Biochemist: The target is subunit E of an A-type ATP synthase from an Asgard archaeon, possibly just one domain of it. The binder is a 71-residue minibinder with three helices.

Target: MSAEEERIKQMVDDILKNAKIEADKILADAKAQTKEIQQRGQNAAEKEKNIILETESKKVTETEKQQIASINLLARREILQKKEEEIKIVFGLAETELKNFHKKAAYTKVLEAFIIEGGTAIVGGAISIKTRKGDATKIKDLASIAKAITKACGNKCTLKISKETIDAMGGVILQTEDETITIDNTFEARLEQKYRIIRTEVANILFG

Starting binder: SRLIRALIMLIIVYPLNPGGSSPEDIREAFREMLELGEEAEERGMTEEEFEELLDEVYERQARRLERRRRR

The two are predicted to dock like this:
Amino acid sequence: MSAEEERIKQMVDDILKNAKIEADKILADAKAQTKEIQQRGQNAAEKEKNIILETESKKVTETEKQQIASINLLARREILQKKEEEIKIVFGLAETELKNFHKKAAYTKVLEAFIIEGGTAIVGGAISIKTRKGDATKIKDLASIAKAITKACGNKCTLKISKETIDAMGGVILQTEDETITIDNTFEARLEQKYRIIRTEVANILFG
Amino acid sequence: SRLIRALIMLIIVYPLNPGGSSPEDIREAFREMLELGEEAEERGMTEEEFEELLDEVYERQARRLERRRRR
């Protein structure tokens, strides 16, 4: 083998070696770039999937909370409405009995007690009594009642039954002769004064 | 029934207080009327027995009011 032939062969081997190194680098760079593109795509898809799942999970949870709260509010409103209806039935029955109480024998004593109570609150004096139509005849002894008021308050009391009648379930209205003081001692007034507190206690007994 | 009777007795018997009744006073009176109504129901209340019960309730209320005025 000549010295010139060995130089040519070594030049050829160097060219082939350098071409192989460059080809291997191009292939390695392309492979690395492909892998990186795939990994970016997978990471982006995974990130998007997790955002969607988290967002949708949050929407479902908030919707469920809102639906539960709405159902509980409606149920509470229905229960409160039902309770109110039952309380109204109780007071309606009591009112019906009060409307008929003037027919009872005990009503005469109730009228006398209400006149004494109201006259004592006025602290005596000249008092006019307004009654239901027909009740005036049920008050038999005005002098005795006036005497009881005088004793209870320490001031002289005179009573007369007014010609004017009232539209009430029962009881009386007392008014001083000069019309400066009026005591409404009817069943309606007594119920109204106590209503809020009695309603609460009725509710406690019914629903406890 | 007992509730209706107690309500009526409270309205009829418990006096209007010129100084205003406290909520606690009204609650106590109502419970006492319920107890009286329960006793009356156990005895089988008639019209005459109701009138006697009213007299008893008026007497109890009169004594209670006297104790409170002494303050």
């Amino acid at each position: 083998m000549s010295a010139e032939e060995e130089r040519i062969k070594q030049m050829v081997d160097d060219i082939l070696k350098n071409a192989k190194i460059e080809a291997d680098k191009i292939l390695a760079d392309a492979k690395a770039q492909t892998k990186e593109i795939q990994q970016r795509g997978q990471n982006a898809a995974e990130k998007e999937k997790n955002i969607i799942l988290e967002t949708e999970s949050k929407k479902v949870t908030e919707t469920e909370k809102q639906q539960i709260a709405s159902i509980n509010l409606l149920a509470r409103r229905e229960i409160l409405q039902k309770k109110e209806e039952e309380i109204k039935i109780v007071f309606g029955l009591a009112e019906t009995e009060l409307k008929n109480f003037h027919k009872k024998a005990a009503y005469t004593k109730v009228l006398e007690a209400f006149i004494i109570e109201g006259g004592t609150a006025i602290v005596g004096g000249a008092i006019s009594i307004k009654t239901r139509k027909g009740d005036a005849t049920k008050i038999k002894d005005l002098a005795s009642i006036a005497k009881a008021i005088t004793k209870a308050c320490g001031n002289k009391c005179t009573l007369k039954i007014s010609k004017e009648t009232i539209d009430a379930m029962g009881g009386v209205i007392l008014q001083t002769e000069d019309e400066t003081i009026t005591i409404d001692n009817t069943f309606e007034a007594r119920l109204e004064q106590k209503y809020r507190i009695i309603r609460t206690e009725v509710a406690n007994i019914l629903f406890g | 029934s007992r509730l209706i009777r107690a309500l009526i007795m409270l309205i009829i018997v418990y006096p209007l207080n010129p100084g205003g009744s406290s909520p606690e006073d009204i609650r106590e009176a109502f419970r006492e009327m319920l107890e009286l109504g329960e006793e009356a129901e156990e005895r089988g209340m008639t019209e005459e027995e109701f009138e006697e019960l009213l007299d008893e309730v008026y007497e109890r209320q009169a004594r209670r009011l006297e104790r409170r005025r002494r303050r």

Where does it sit?

Structural biologist: On a mostly helical surface, including target residues V90 to A121 and N185 to L206, where hydrophobic side chains lie among charged ones. All structures and binding effects here are predictions from computer models, not measurements.

Biochemist: Each step changes the parent sequence, the best design so far. What does I8→K + Y14→K + P18→L do?

Structural biologist: It is predicted to be tolerated, with no real gain, so the parent stays. Binder I8 lies against target A94 and E97, whereas K8 lies against L98 and forms a salt bridge with E97. L18 reaches target E117 and A121. However, K14 loses the tyrosine's backbone hydrogen bonds to target R190 and K194. Gains and losses may cancel.

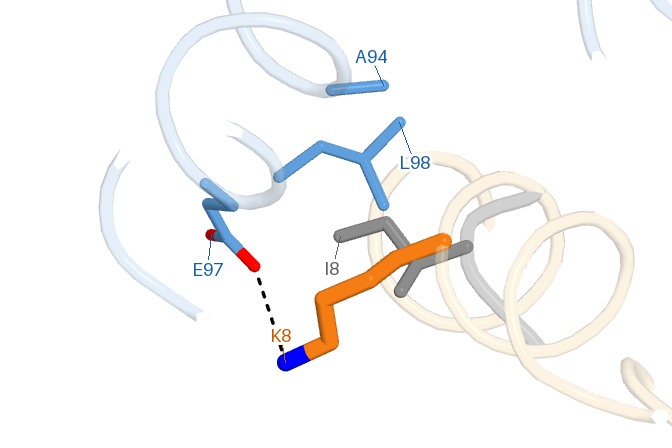
I8→K near target A94, E97 and L98, with the old side chain gray, the new one orange and target residues blue. Throughout, dashed lines are the polar contacts of just the one model drawn; the text goes by what most predictions agree on, which may be fewer bonds.

Biochemist: And I12→A + E38→R?

Structural biologist: Predicted binding is essentially unchanged, and neither replacement is kept. The small A12 still touches target F101 and F187 but gives up L98, V110 and a backbone hydrogen bond to R190. Binder I8 now reaches F101, perhaps compensating. Neither side chain at binder position 38 makes steady contact.

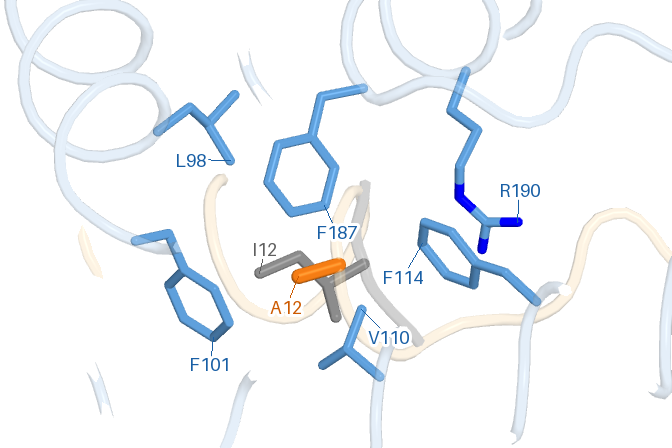
I12→A among target L98, F101, V110 and F187.

Biochemist: What about L7→I + I12→A + V57→A?

Structural biologist: This is a better predicted binder and becomes the parent. Binder I7 keeps target A94 and I198 but loses F91, A12 touches V110, and position 57 stays off the interface. Meanwhile, binder I8 gains target F101, I11 gains F187 and F50 gains K104. The first helix may settle differently, but no single replacement can be credited.

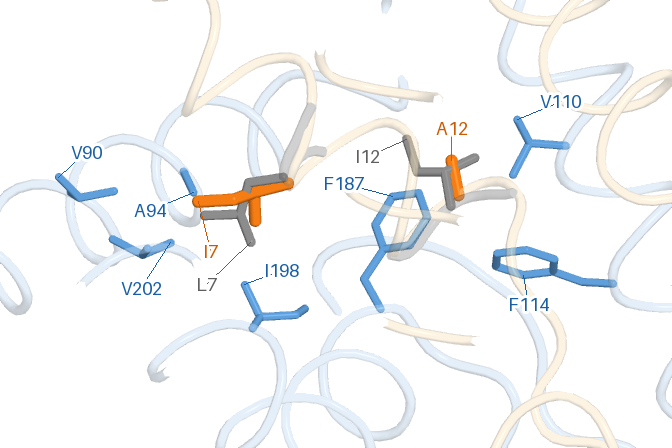
L7→I + I12→A with target A94, V110, F187 and I198.

Biochemist: How does I11→E + Y58→M fare?

Structural biologist: It is predicted to be severely damaging and is dropped. No reliable bound structure emerges. In the parent, binder I11 nestles among target L98, F187, L191 and R190, while Y58 rests on K109 and A113. Burying a carboxylate in the largely hydrophobic pocket around I11 is plausibly costly, though Y58→M could contribute.

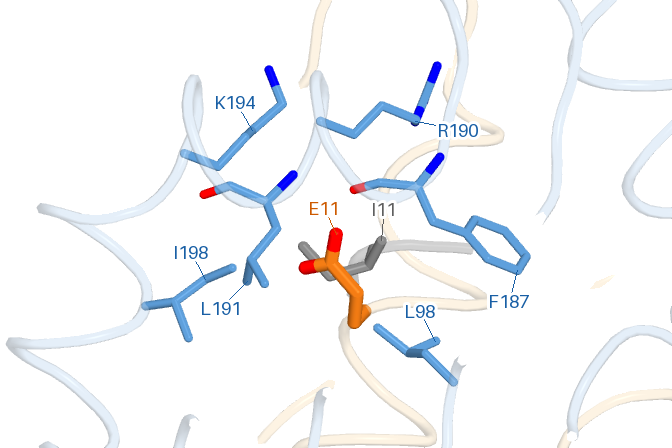
I11→E beside target L98, F187, R190 and L191.

Biochemist: Next is Y14→I + F30→N + Y58→F.

Structural biologist: That is a much poorer predicted binder, with no trustworthy placement, so the parent stands. Binder Y14 normally lies along target K194, and F30 against E201. Asparagine replaces a broad ring with a small polar group, which might disturb the interface or the binder's fold. Y58→F removes only a hydroxyl, but the three effects cannot be separated.

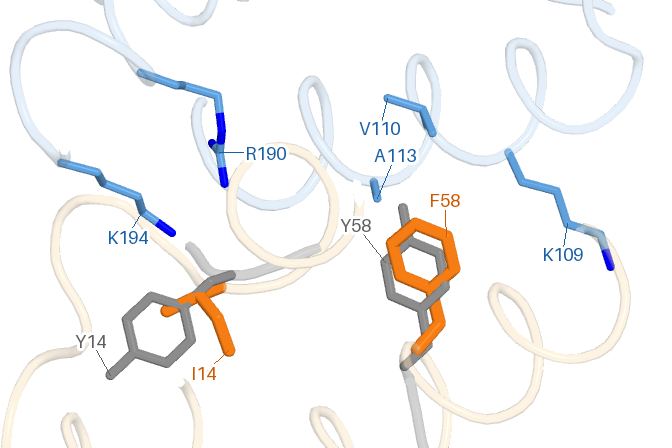
Y14→I + Y58→F with target K109, A113, R190 and K194.

Biochemist: What happens with L3→V + P23→L + R31→E?

Structural biologist: The set is predicted to be tolerated but no better, and is not carried forward. Binder V3 touches target I205 in place of the leucine's V90, V202 and L206. L23 meets target I197, as proline does. E31 turns a salt bridge with target E201 into a like-charge pairing, and the contacts don't explain why that costs so little.

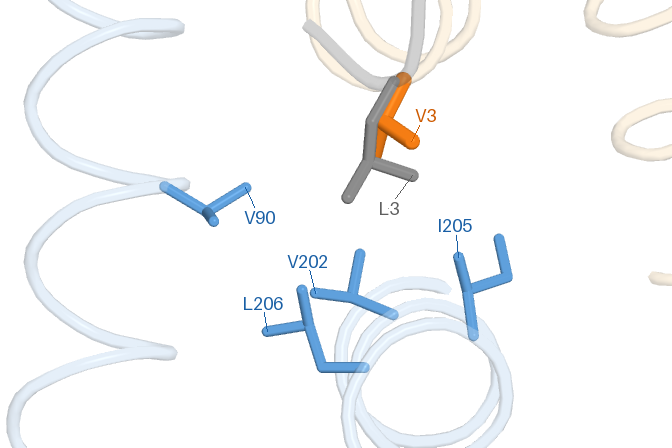
L3→V near target V90, V202, I205 and L206.

Biochemist: And I7→V + F30→I + F50→S?

Structural biologist: These are predicted to weaken binding sharply and are discarded. The binder's position becomes uncertain. Each replacement shrinks an interface side chain: binder I7 against target A94 and I198, F30 against E201, and F50 against F101 and K104. Losing nonpolar surface on all three helices at once is a plausible cause.

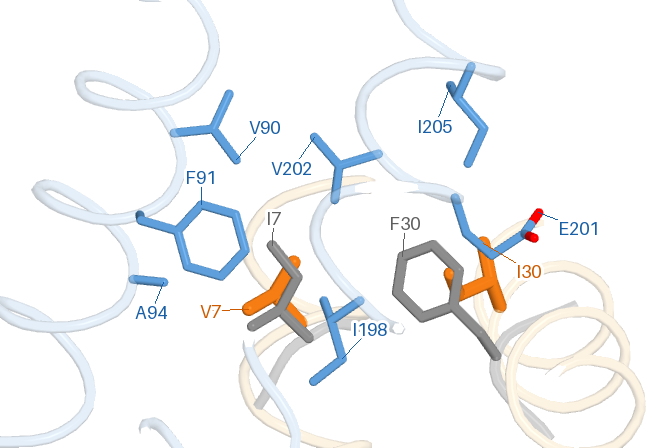
I7→V + F30→I with target A94, I198 and E201.

Biochemist: What comes of E47→R + Y58→N?

Structural biologist: Predicted binding is about level, so the parent remains. Binder E47 loses its hydrogen bond to the backbone of target A105, and Y58 loses its hold on K109 and A113. Neither new side chain makes steady contact, so those interactions seem dispensable. That makes the tyrosine's loss a less likely explanation for the earlier setbacks involving position 58.

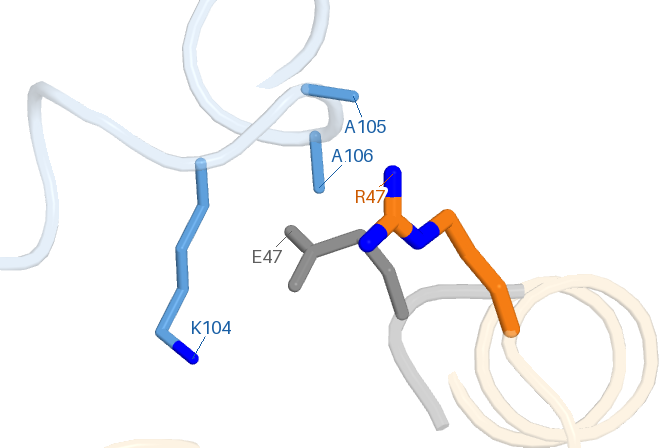
E47→R near target K104, A105 and A106.

Biochemist: How about Y14→R + R27→Y?

Structural biologist: The pair is predicted to be damaging and is left behind. There is no dependable complex to inspect. Tyrosine cannot reproduce binder R27's salt bridge with target E201, and R14 would bring positive charge near target R190 and K194. Lysine at 14 is tolerated in the first step, though, so charge there is an incomplete explanation.

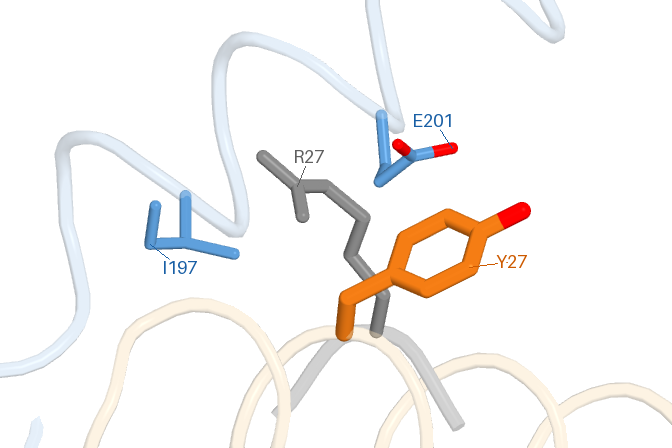
R27→Y beside target I197 and E201.

Biochemist: Then I7→F + L10→I + I11→K?

Structural biologist: This gives a poorer predicted binder, without a convincing bound arrangement, and the parent is retained. Binder I7 and L10 both lean on target I198, and the replacements alter their size or branching. K11 would put a charge into the pocket by target L98, F187 and L191. Either charge at 11 now accompanies a loss, suggesting a need for hydrophobicity, although neither comes alone.

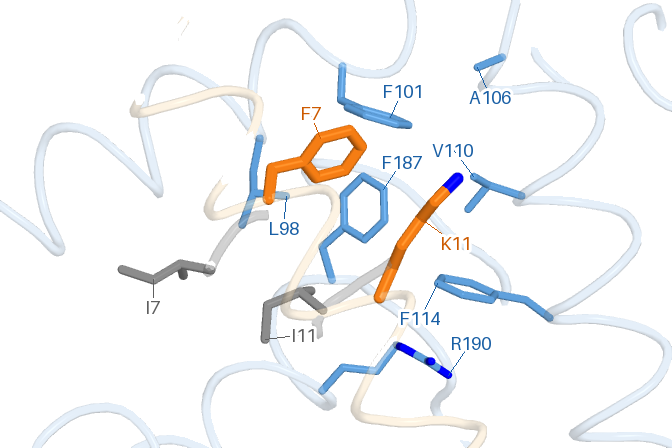
I7→F + I11→K laid onto the parent's pose, with target L98, F101, F187 and R190.

Biochemist: What is the result of I26→K + F30→L?

Structural biologist: It is predicted to weaken binding greatly, and is set aside. The binder finds no well-defined position. K26 introduces charge where binder I26 covers the hydrophobic target I197, and L30 removes the ring beside target E201. Asparagine, isoleucine and leucine at 30 all accompany large losses, hinting that the ring matters, but always alongside other changes.

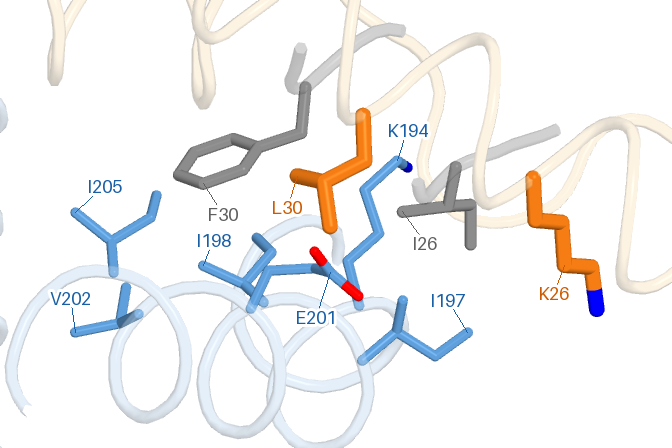
I26→K + F30→L laid onto the parent's pose, with target I197, I198, E201 and V202.

Biochemist: And L10→F + E38→R?

Structural biologist: This is predicted to be advantageous and becomes the new parent. Binder F10 keeps the leucine's contact with target I198 and adds K194, whose long hydrocarbon stem can support a ring. Binder I11 shifts toward target I198, away from F187. R38 again makes no steady contact. The added packing offers an explanation, but F10 never appears without R38, so the gain belongs to the pair.

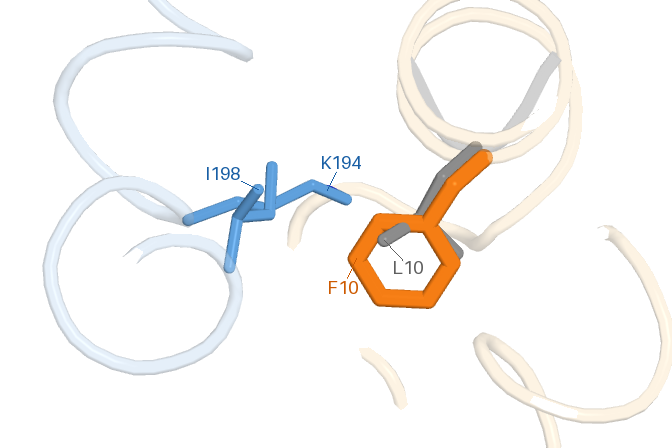
L10→F beside target K194 and I198.

Biochemist: Where does P15→R + D55→L lead?

Structural biologist: To a far poorer predicted binder, which is not kept. No credible complex forms in the model. Binder P15 makes a backbone hydrogen bond to target K194, and its rigid ring may shape the loop. Arginine would loosen that constraint and add charge near target R190 and K194. Leucine also removes binder D55's salt bridge with target K109. Either could matter.

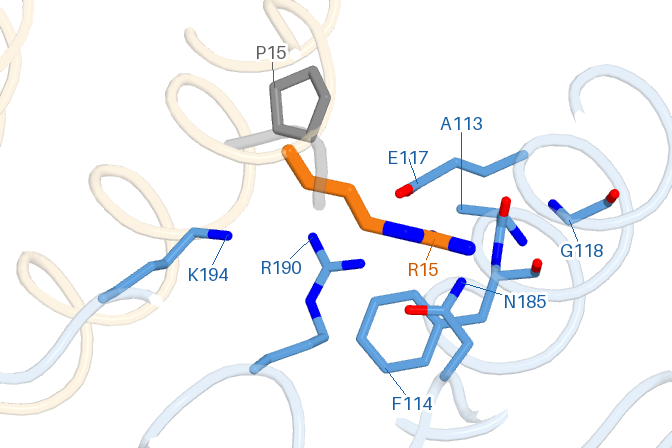
P15→R laid onto the parent's pose, with target E117, R190 and K194.

Biochemist: What does L16→G + L34→V do?

Structural biologist: It is predicted to strengthen binding, and both replacements enter the parent. Binder G16 keeps the backbone hydrogen bond to target E117 but gives up the leucine's contacts with R190 and Q193. V34 still touches target I205. Elsewhere, binder L3 regains target L206, I7 regains F91 and I11 regains F187, while I7 and I11 both leave I198. Smaller side chains might let the binder reseat, but the contacts don't clearly explain the gain.

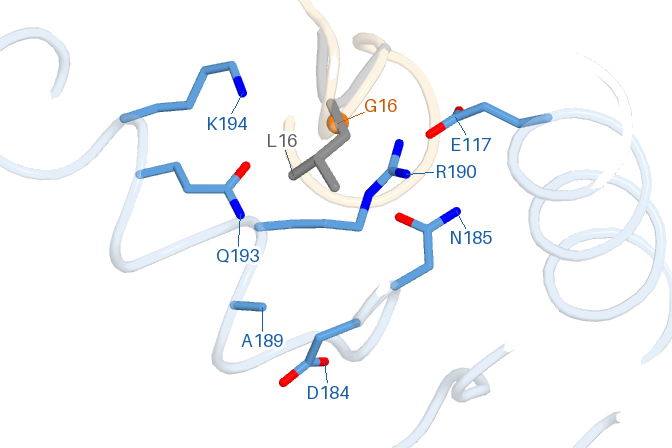
L16→G near target E117, R190 and Q193.

Biochemist: And Y14→F + N17→D?

Structural biologist: The combination is predicted to be damaging, so the parent holds. Binder F14 keeps the tyrosine's contacts and adds a backbone hydrogen bond to target K194. N17 brushes target E117, A121 and Q193, whereas D17 only grazes Q193. Binder P23 also loses target I197, and I26 loses K194. Repulsion between D17 and target E117 is possible, but the missing hydroxyl cannot be excluded.

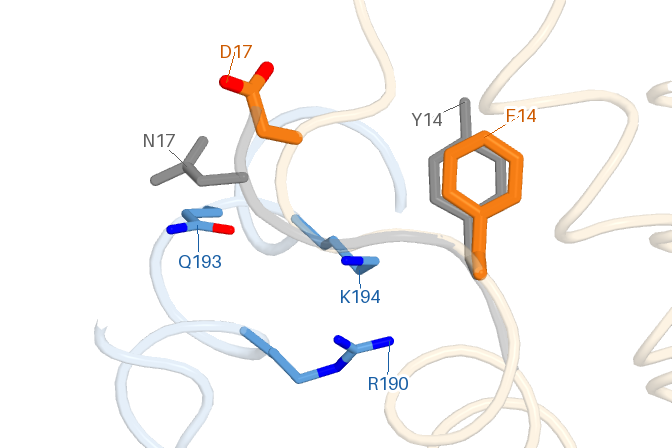
Y14→F + N17→D near target R190, Q193 and K194.

Biochemist: Which design comes out best overall?

Structural biologist: The one carrying L7→I + L10→F + I12→A + L16→G + L34→V + E38→R + V57→A. It is a far better predicted binder than the start, with a confidently modelled interface.

Final binder: SRLIRAIIMFIAVYPGNPGGSSPEDIREAFREMVELGREAEERGMTEEEFEELLDEAYERQARRLERRRRR

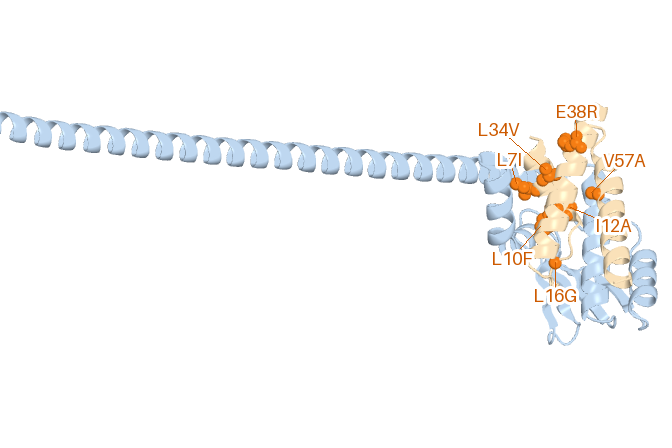
The final complex, with the target pale blue, the binder pale orange and side chains that differ from the start as orange spheres.

Biochemist: So what does this target want from a binder?

Structural biologist: The predictions favor a hydrophobic first helix, with binder I7 against target F91 and A94, F10 against K194 and I198, and I11 against F187 and L191. Small residues suffice at binder positions 12, 16 and 34. In the loop, they favor keeping Y14 and P15, with backbone hydrogen bonds from that stretch to target R190, K194 and E117.

On the second helix, they favor hydrophobic I26 over target I197, aromatic F30 by I198, E201 and V202, and R27 near E201. On the third, F50 covers target F101 and D55 pairs with K109. Binder positions 3, 8, 23, 31, 47 and 58 appear more forgiving.

Since the replacements come in groups, the cautions are inferences. The predictions argue against charge at binder positions 11 and 26, stripping the rings from 30 and 50, and replacing the loop proline at 15 together with the aspartate at 55.